Client: My target is an SprT-like protein from an uncultured Caudovirales phage, possibly just one domain of it: MEVPTQASPPRDRQRQSSPFMKIPTQFQLAGSTWTVTQIQDYNLLGSCNRDTRQILLKKNVMQEVKEQTFYHELVHAIYYMLGRDEHDEKEVDVIATFLHHFLQTAKY

My starting nanobody is: QVQLVESGGGLVRTGGSLRLSCAASGSTLSGYDVKWYRQAPGLQREWIATISYRGYPVYASSVEGRFTGSRENEETVYLYLNNLEPEDTAVYYCEVVSRSRGTTYWGQGTQVTVSS

The two are predicted to dock like this:
Amino acid sequence: MEVPTQASPPRDRQRQSSPFMKIPTQFQLAGSTWTVTQIQDYNLLGSCNRDTRQILLKKNVMQEVKEQTFYHELVHAIYYMLGRDEHDEKEVDVIATFLHHFLQTAKY
Amino acid sequence: QVQLVESGGGLVRTGGSLRLSCAASGSTLSGYDVKWYRQAPGLQREWIATISYRGYPVYASSVEGRFTGSRENEETVYLYLNNLEPEDTAVYYCEVVSRSRGTTYWGQGTQVTVSS
């Protein structure tokens, strides 16, 4: 079941229906601003820093990997905003995977 | 308390191969990023590879194509060193990186020596 995009051309609609989502450069959690920066030659896929409210992502990876990594770091950011400094990486990854899949498949 | 142990180093001729291992004593490495560094005599420690929590490897350009990182089980992360050159001679270290701010752990290193 597909819903046409507004006045977009058919090619743009097909590209907009891709499972890949745009990664933000900033967002808000509970009134606090977080930034997302993509780093060339980063030695991690991603990181989340509570003190600077930054998510860093490796720039040169496949888009699917970058998106999965972003949601993983977003879950870390949410836990930090809840006041949690110790995070179970398996739990974080499961939540991030479900969030990513929900956002990829949700219809409006 | 968690201690990282690297192993698998040794003496090998140019063109040879080695498999390095990184394991946590008393714990698993499941769910953590593992970084590999090396330090040659007189040089600063150089990042060479990261194997992500899901097993996705990333490499420094200096080793890409010759080194391969993998997670083959929950307890151990491997770094396969292929087509070794004398310039690869160094002490190799692993580091476990928690995405939370909890703890960063380092091993004591394993020596790799590549002879001509």
């Amino acid at each position: 079941m597909e819903v046409p995009t507004q006045a977009s051309p058919p090619r743009d609609r097909q590209r907009q229906s891709s499972p890949f989502m745009k990664i933000p450069t900033q967002f808000q959690l509970a009134g606090s601003t977080w930034t997302v920066t993509q780093i060339q030659d980063y030695n991690l896929l991603g990181s989340c820093n509570r003190d600077t409210r930054q998510i860093l992502l490796k720039k040169n990876v496949m888009q699917e990997v970058k998106e999965q990594t972003f949601y993983h770091e977003l879950v870390h950011a949410i836990y930090y905003m809840l006041g949690r400094d110790e995070h179970d990486e398996k739990e974080v990854d499961v939540i991030a995977t479900f969030l990513h899949h929900f956002l990829q498949t949700a219809k409006y | 308390q968690v201690q990282l142990v690297e192993s698998g180093g040794g003496l090998v001729r140019t063109g040879g191969s080695l498999r390095l291992s990184c394991a946590a004593s008393g714990s698993t490495l499941s769910g953590y990023d593992v970084k590999w560094y090396r330090q040659a005599p007189g040089l600063q420690r150089e990042w060479i590879a990261t194997i992500s929590y899901r097993g996705y490897p990333v490499y420094a350009s200096s080793v890409e194509g010759r080194f391969t990182g993998s997670r083959e089980n929950e307890e151990t992360v491997y770094l396969y060193l292929n087509n070794l050159e004398p310039e690869d001679t160094a002490v190799y270290y692993c580091e476990v990186v928690s995405r939370s701010r909890g703890t960063t752990y380092w091993g004591q290193g394993t020596q790799v020596t590549v002879s001509s």

How does it sit?

Consultant: All structures and outcomes here are computed predictions, not measurements. Numbering is sequential along each chain, not by an antibody scheme.

The binder's D33, K35, W47, T50 and S52 gather around the target's N43 to L45 loop. In CDR2, Y56 lies against target L45 and V65, while Y53 and R54 reach helical residues including target D93. S30 in CDR1 hydrogen-bonds to target K90, and CDR3 meets target H76, E86, H87 and E89.

Client: Suppose I introduce G31->D, R54->Q and R99->H together. What happens to binding?

Consultant: Predicted binding decreases, and no reliable pose emerges. The binder gives up R54's salt bridge to target D93 and R99's to target E73, and puts an acid near target E89. Any of these could hurt, so no single mutation takes the blame.

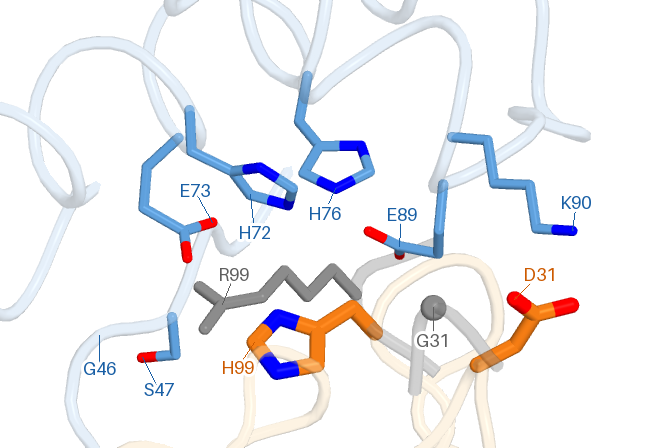
R99->H and G31->D near target E73, H76 and E89, with old side chains gray, new ones orange and target residues blue. Here and below, any dashes link polar atoms that lie close in one sampled model; some don't hold up in repeat predictions, and the text doesn't count them.

Client: Does the P57->T variant show enhanced affinity over the parent sequence?

Consultant: No, predicted affinity is diminished. Neither residue has a lasting target contact, yet the pose shifts. Proline restricts the backbone, so it may hold CDR2 in shape.

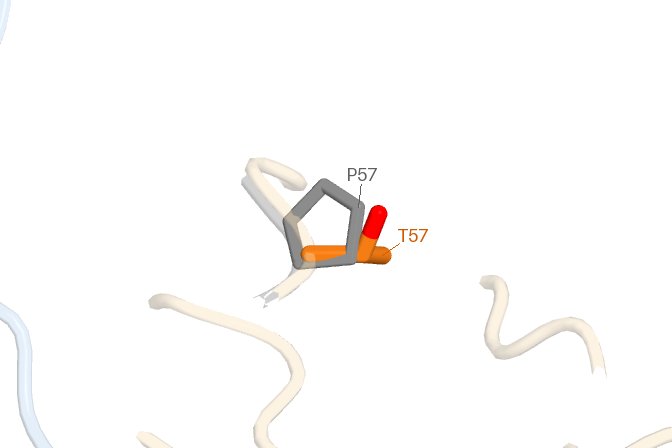
P57->T, with no target residue close enough to draw.

Client: Would R54->Y be considered affinity-maturing?

Consultant: No, it erodes predicted affinity and leaves the pose uncertain. This CDR2 arginine pairs with target D93 and hydrogen-bonds to target T97. Tyrosine lacks the positive charge, which probably matters here.

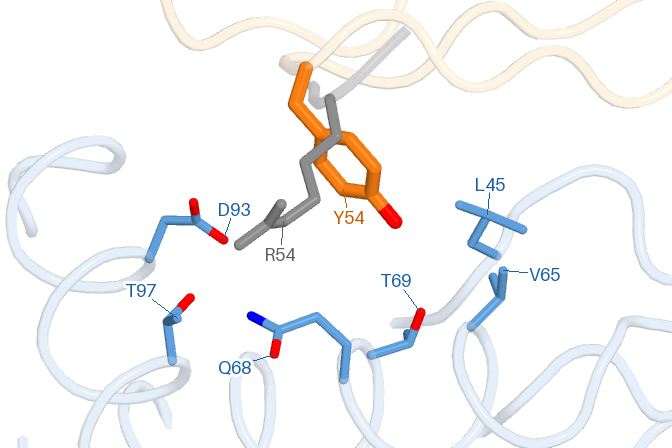
R54->Y near target D93 and T97.

Client: What happens to binding with T50->Y?

Consultant: Predicted binding drops sharply, with no dependable pose. T50 in CDR2 hydrogen-bonds to the backbone of target N43, and a bulky ring probably cannot place its hydroxyl in the same spot.

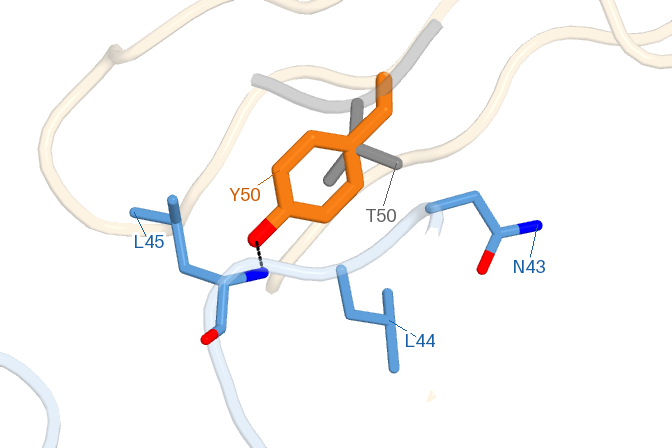
T50->Y beside target N43, L44 and L45.

Client: Does T103->I enhance affinity?

Consultant: No, predicted affinity is comparable. This CDR3 position makes no consistent contact either way. The binder's S100 backbone gains a hydrogen bond to target Y80, without evident benefit, so the parent sequence stays.

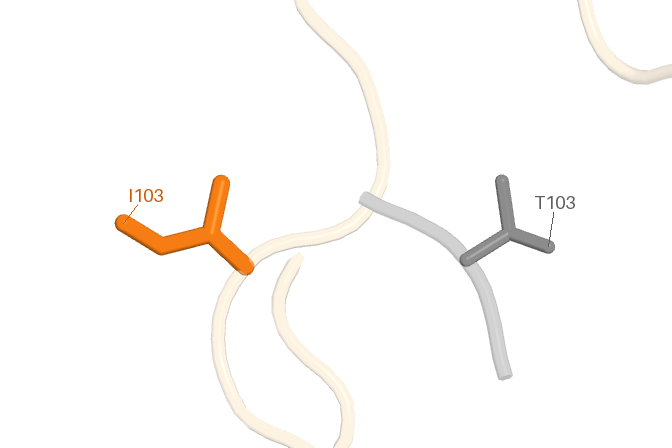
T103->I, with the old binder laid onto the new pose and no target residue within drawing range.

Client: Would S30->A, Y53->R and Y56->Q together mature affinity?

Consultant: No, they erode predicted affinity severely, and the pose becomes unreliable. Alanine cannot keep S30's hydrogen bond to target K90. The variant also removes Y53's ring from target H72 and D93, and Y56's from the hydrophobic target L45 and V65. These effects cannot be separated.

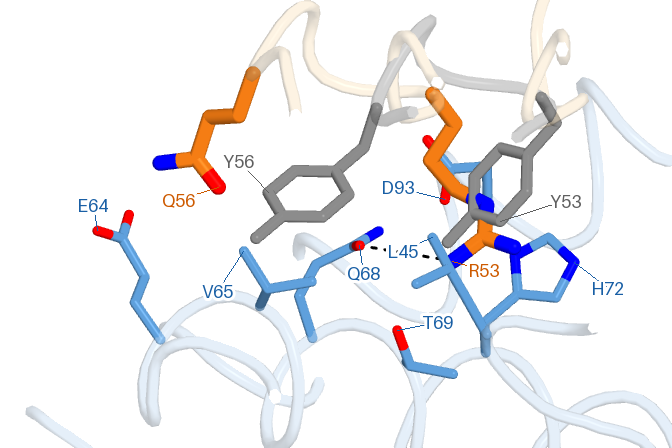
Y53->R and Y56->Q near target L45, V65, H72 and D93.

Client: Say I combine G31->S, Y32->K and R101->K. What happens?

Consultant: Predicted binding stays put. In CDR1, S31 only brushes target E89 and K90, and position 32 stays out of steady contact. K101 in CDR3 gains a salt bridge to target E86, but exposed charge pairs often add little. The parent sequence is unchanged.

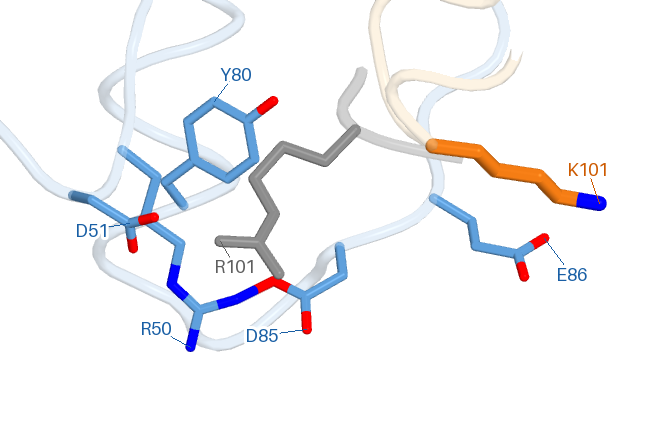
R101->K near target D85 and E86.

Client: Does the Y53->M variant show enhanced affinity?

Consultant: Yes, predicted affinity is enhanced. The tyrosine hydrogen-bonds to target H72 and D93, whereas methionine nestles against target E89, K90 and D93 in a shifted pose. A flexible, nonpolar chain may fit this helix well enough to outweigh the lost bonds. This becomes the parent sequence.

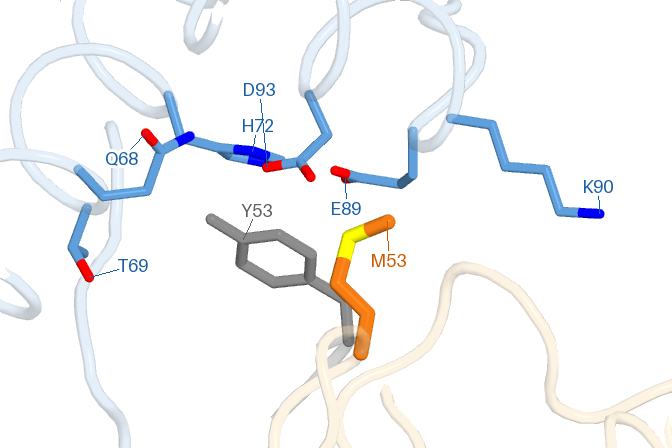
Y53->M among target H72, E89, K90 and D93.

Client: Would V58->L be affinity-maturing?

Consultant: Yes, it matures predicted affinity. At this CDR2 position valine reaches only the target's K58, while the longer leucine also meets target L44 and L45. Covering those hydrophobic side chains likely explains the gain. L58 joins M53 in the parent sequence.

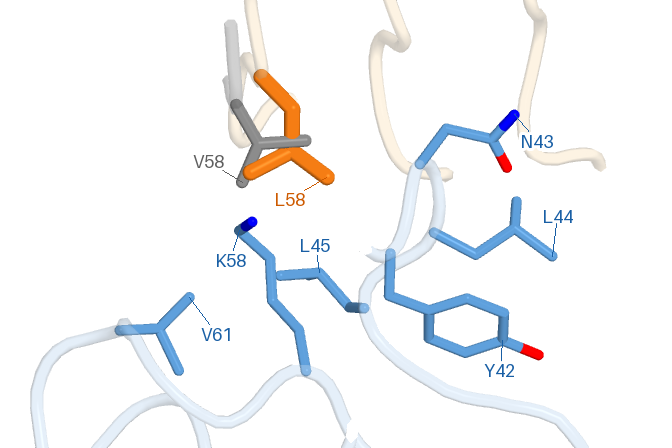
V58->L beside target L44, L45 and K58.

Client: What happens if I introduce K35->L?

Consultant: Predicted binding decreases. Leucine still touches target N43 and L44 but cannot make lysine's hydrogen bond to N43, a plausible cost. Elsewhere, the binder's R99 loses a salt bridge to target E89 that it has in the current parent sequence, while S100 gains contact with target H87.

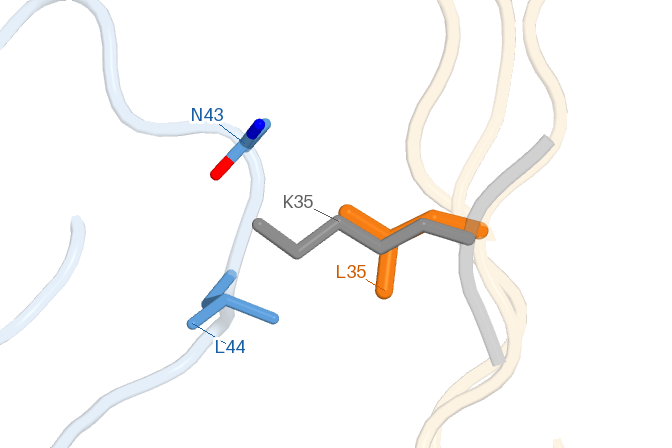
K35->L beside target N43 and L44.

Client: Is affinity enhanced by S100->D?

Consultant: No, it is predicted to be comparable. Serine in CDR3 rests against target E86, while aspartate only grazes target D85, E86 and H87, perhaps too loosely for its charge to matter. The parent sequence keeps serine.

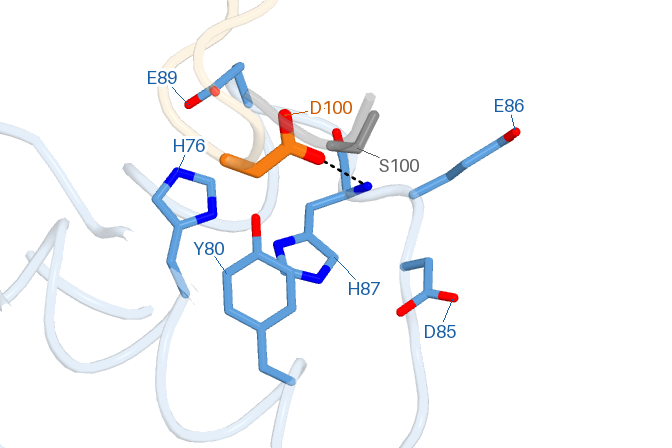
S100->D near target D85, E86 and H87, with the old binder laid onto the new pose.

Client: Would G31->S alone mature affinity?

Consultant: No, predicted affinity stays flat. Glycine skims target E89, and serine adds only a faint touch on target K90, apparently too peripheral to count. It isn't carried forward.

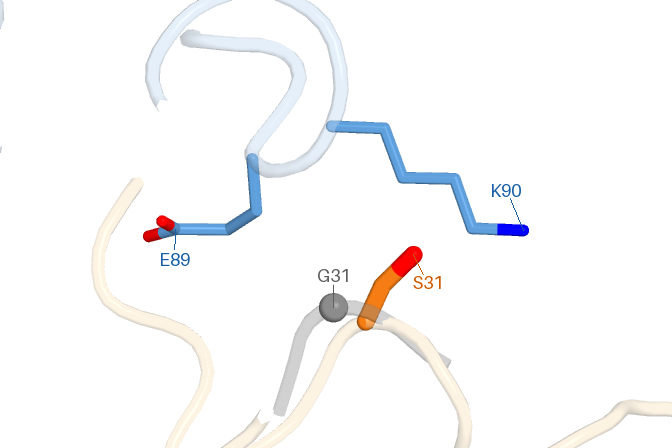
G31->S near target E89 and K90.

Client: And if I introduce R54->L?

Consultant: Predicted binding falls steeply. The salt bridge to target D93 gives way to a glancing contact, and the binder's S30 loses its hydrogen bond to target K90. A hydrophobic side chain seems a poor partner for that aspartate.

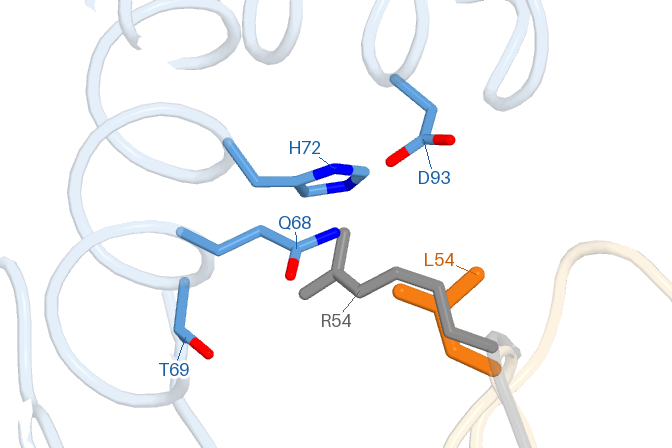
R54->L near target H72 and D93.

Client: Does D33->S enhance affinity?

Consultant: No, predicted affinity is diminished. In the parent sequence this CDR1 aspartate only grazes target L44, and serine has no lasting contact. So small a difference doesn't explain the loss.

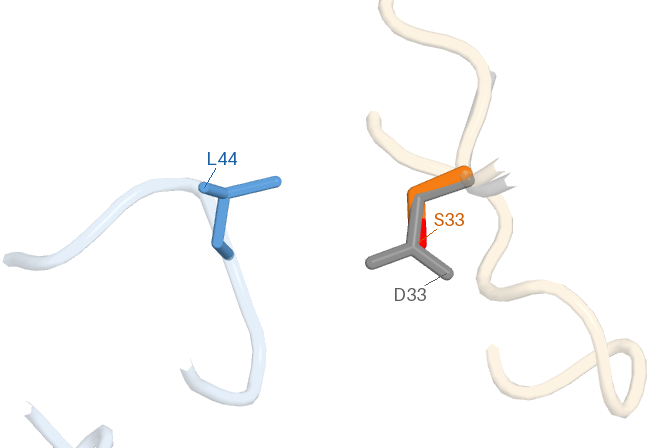
D33->S near target L44.

Client: Would R54->S count as affinity-maturing?

Consultant: No, it erodes predicted affinity. Serine falls short of target D93, the binder's M53 loses contact with that residue too, and S30's bond to target K90 goes. R54's salt bridge may therefore steady its neighbours as well.

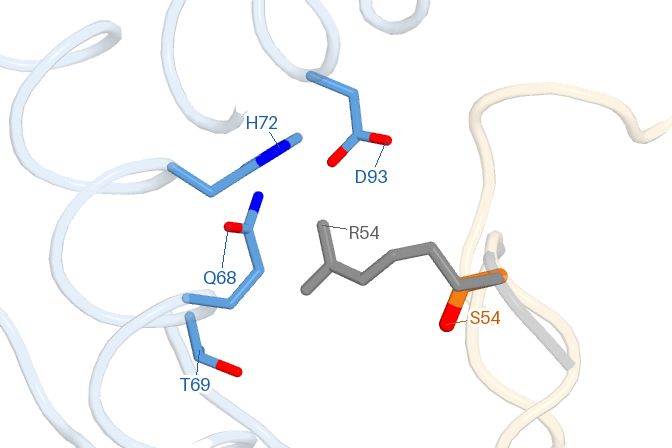
R54->S near target H72 and D93.

Client: What happens with V97->F, R99->H and S100->D together in CDR3?

Consultant: Predicted binding increases. R99 bonds to the backbone of target G46 and pairs with target E73 and E89. H99 instead settles among target C48, H76, Y80 and H87, hydrogen-bonding to H76 and Y80. D100 lies against target E86 and bonds to the target's H87 backbone, while position 97 has no steady contact before or after.

A compact, polar ring plausibly suits that aromatic cluster, but H99 cannot take sole credit. It also appears in the earlier, weaker combination with G31->D and R54->Q, and S100->D alone changes little. All three mutations enter the parent sequence.

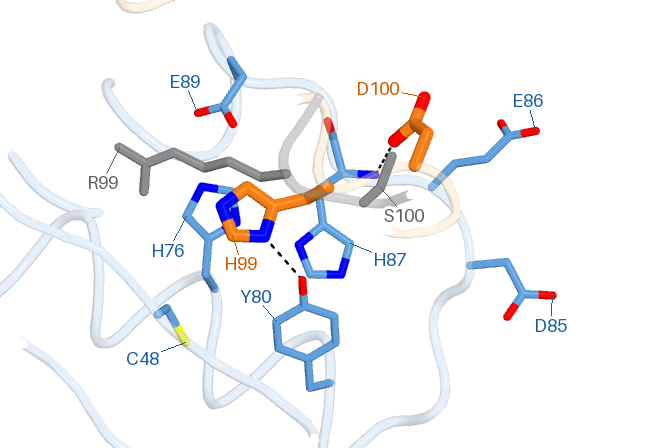
R99->H and S100->D among target C48, H76, Y80, E86 and H87.

Client: Does the T50->V variant show enhanced affinity?

Consultant: No, predicted affinity is greatly diminished, with no trustworthy pose. Valine is about threonine's size but lacks the hydroxyl. Taken with T50->Y, this suggests that the bond to the target's N43 backbone needs a precisely placed polar group.

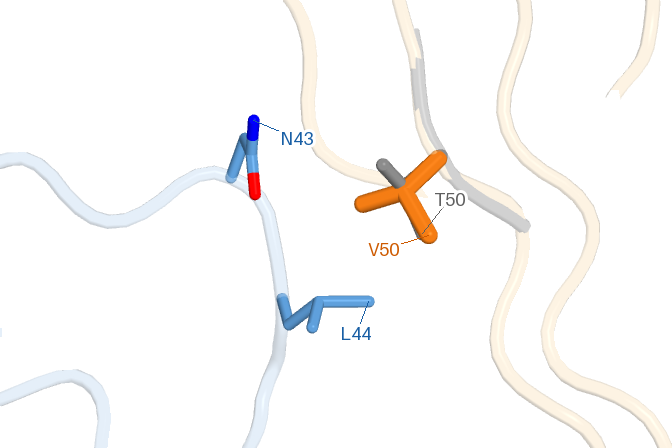
T50->V beside target N43 and L44, with the variant laid onto the earlier design's pose.

Client: Would D33->E be affinity-maturing?

Consultant: No, it erodes predicted affinity badly. Glutamate only skims target L44 and L45, but the binder's K35 loses hold of target N43. H99 also leaves target C48 and gains a hydrogen bond to target E89. Since serine also does worse, aspartate's charge and length together may help position K35.

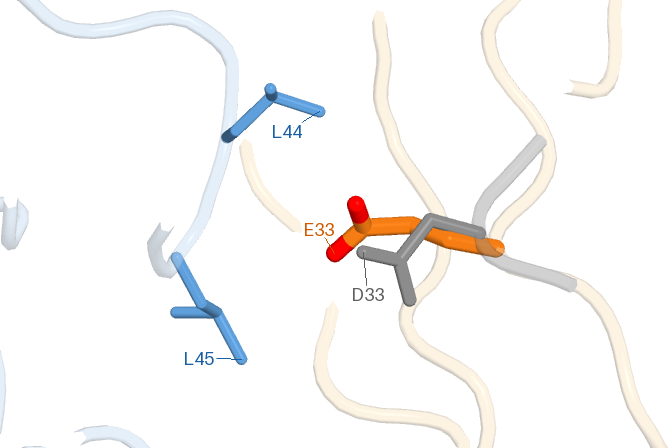
D33->E near target L44 and L45.

Client: Which design comes out best overall?

Consultant: The one carrying Y53->M, V58->L, V97->F, R99->H and S100->D. It is predicted to bind far better than the start, with a confidently modelled interface: QVQLVESGGGLVRTGGSLRLSCAASGSTLSGYDVKWYRQAPGLQREWIATISMRGYPLYASSVEGRFTGSRENEETVYLYLNNLEPEDTAVYYCEVFSHDRGTTYWGQGTQVTVSS

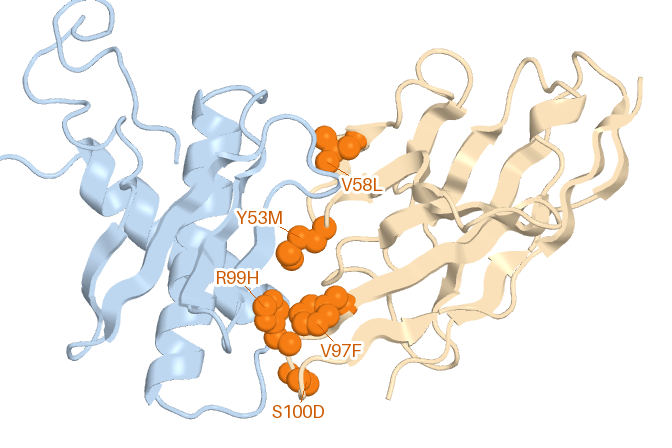
The final complex, target pale blue and binder pale orange, with side chains that differ from the start as orange spheres.

Client: So what does this target want from a binder?

Consultant: At the target's N43 loop, the predictions favor hydrogen bonds from the binder's T50 and K35, with D33 kept nearby. Over target L44 and L45, they favor hydrophobic cover from L58, alongside Y56. At target D93, they favor R54's positive charge next to a flexible, nonpolar M53. Around target H76, Y80 and H87, they favor H99 and D100 with F97, supported only as a set.

The changes tried at binder positions 31, 32, 101 and 103 offer no predicted gain. The predictions argue against replacing P57, shortening or lengthening D33, neutralizing R54, or trading the polar groups of T50 and K35 for hydrophobic ones.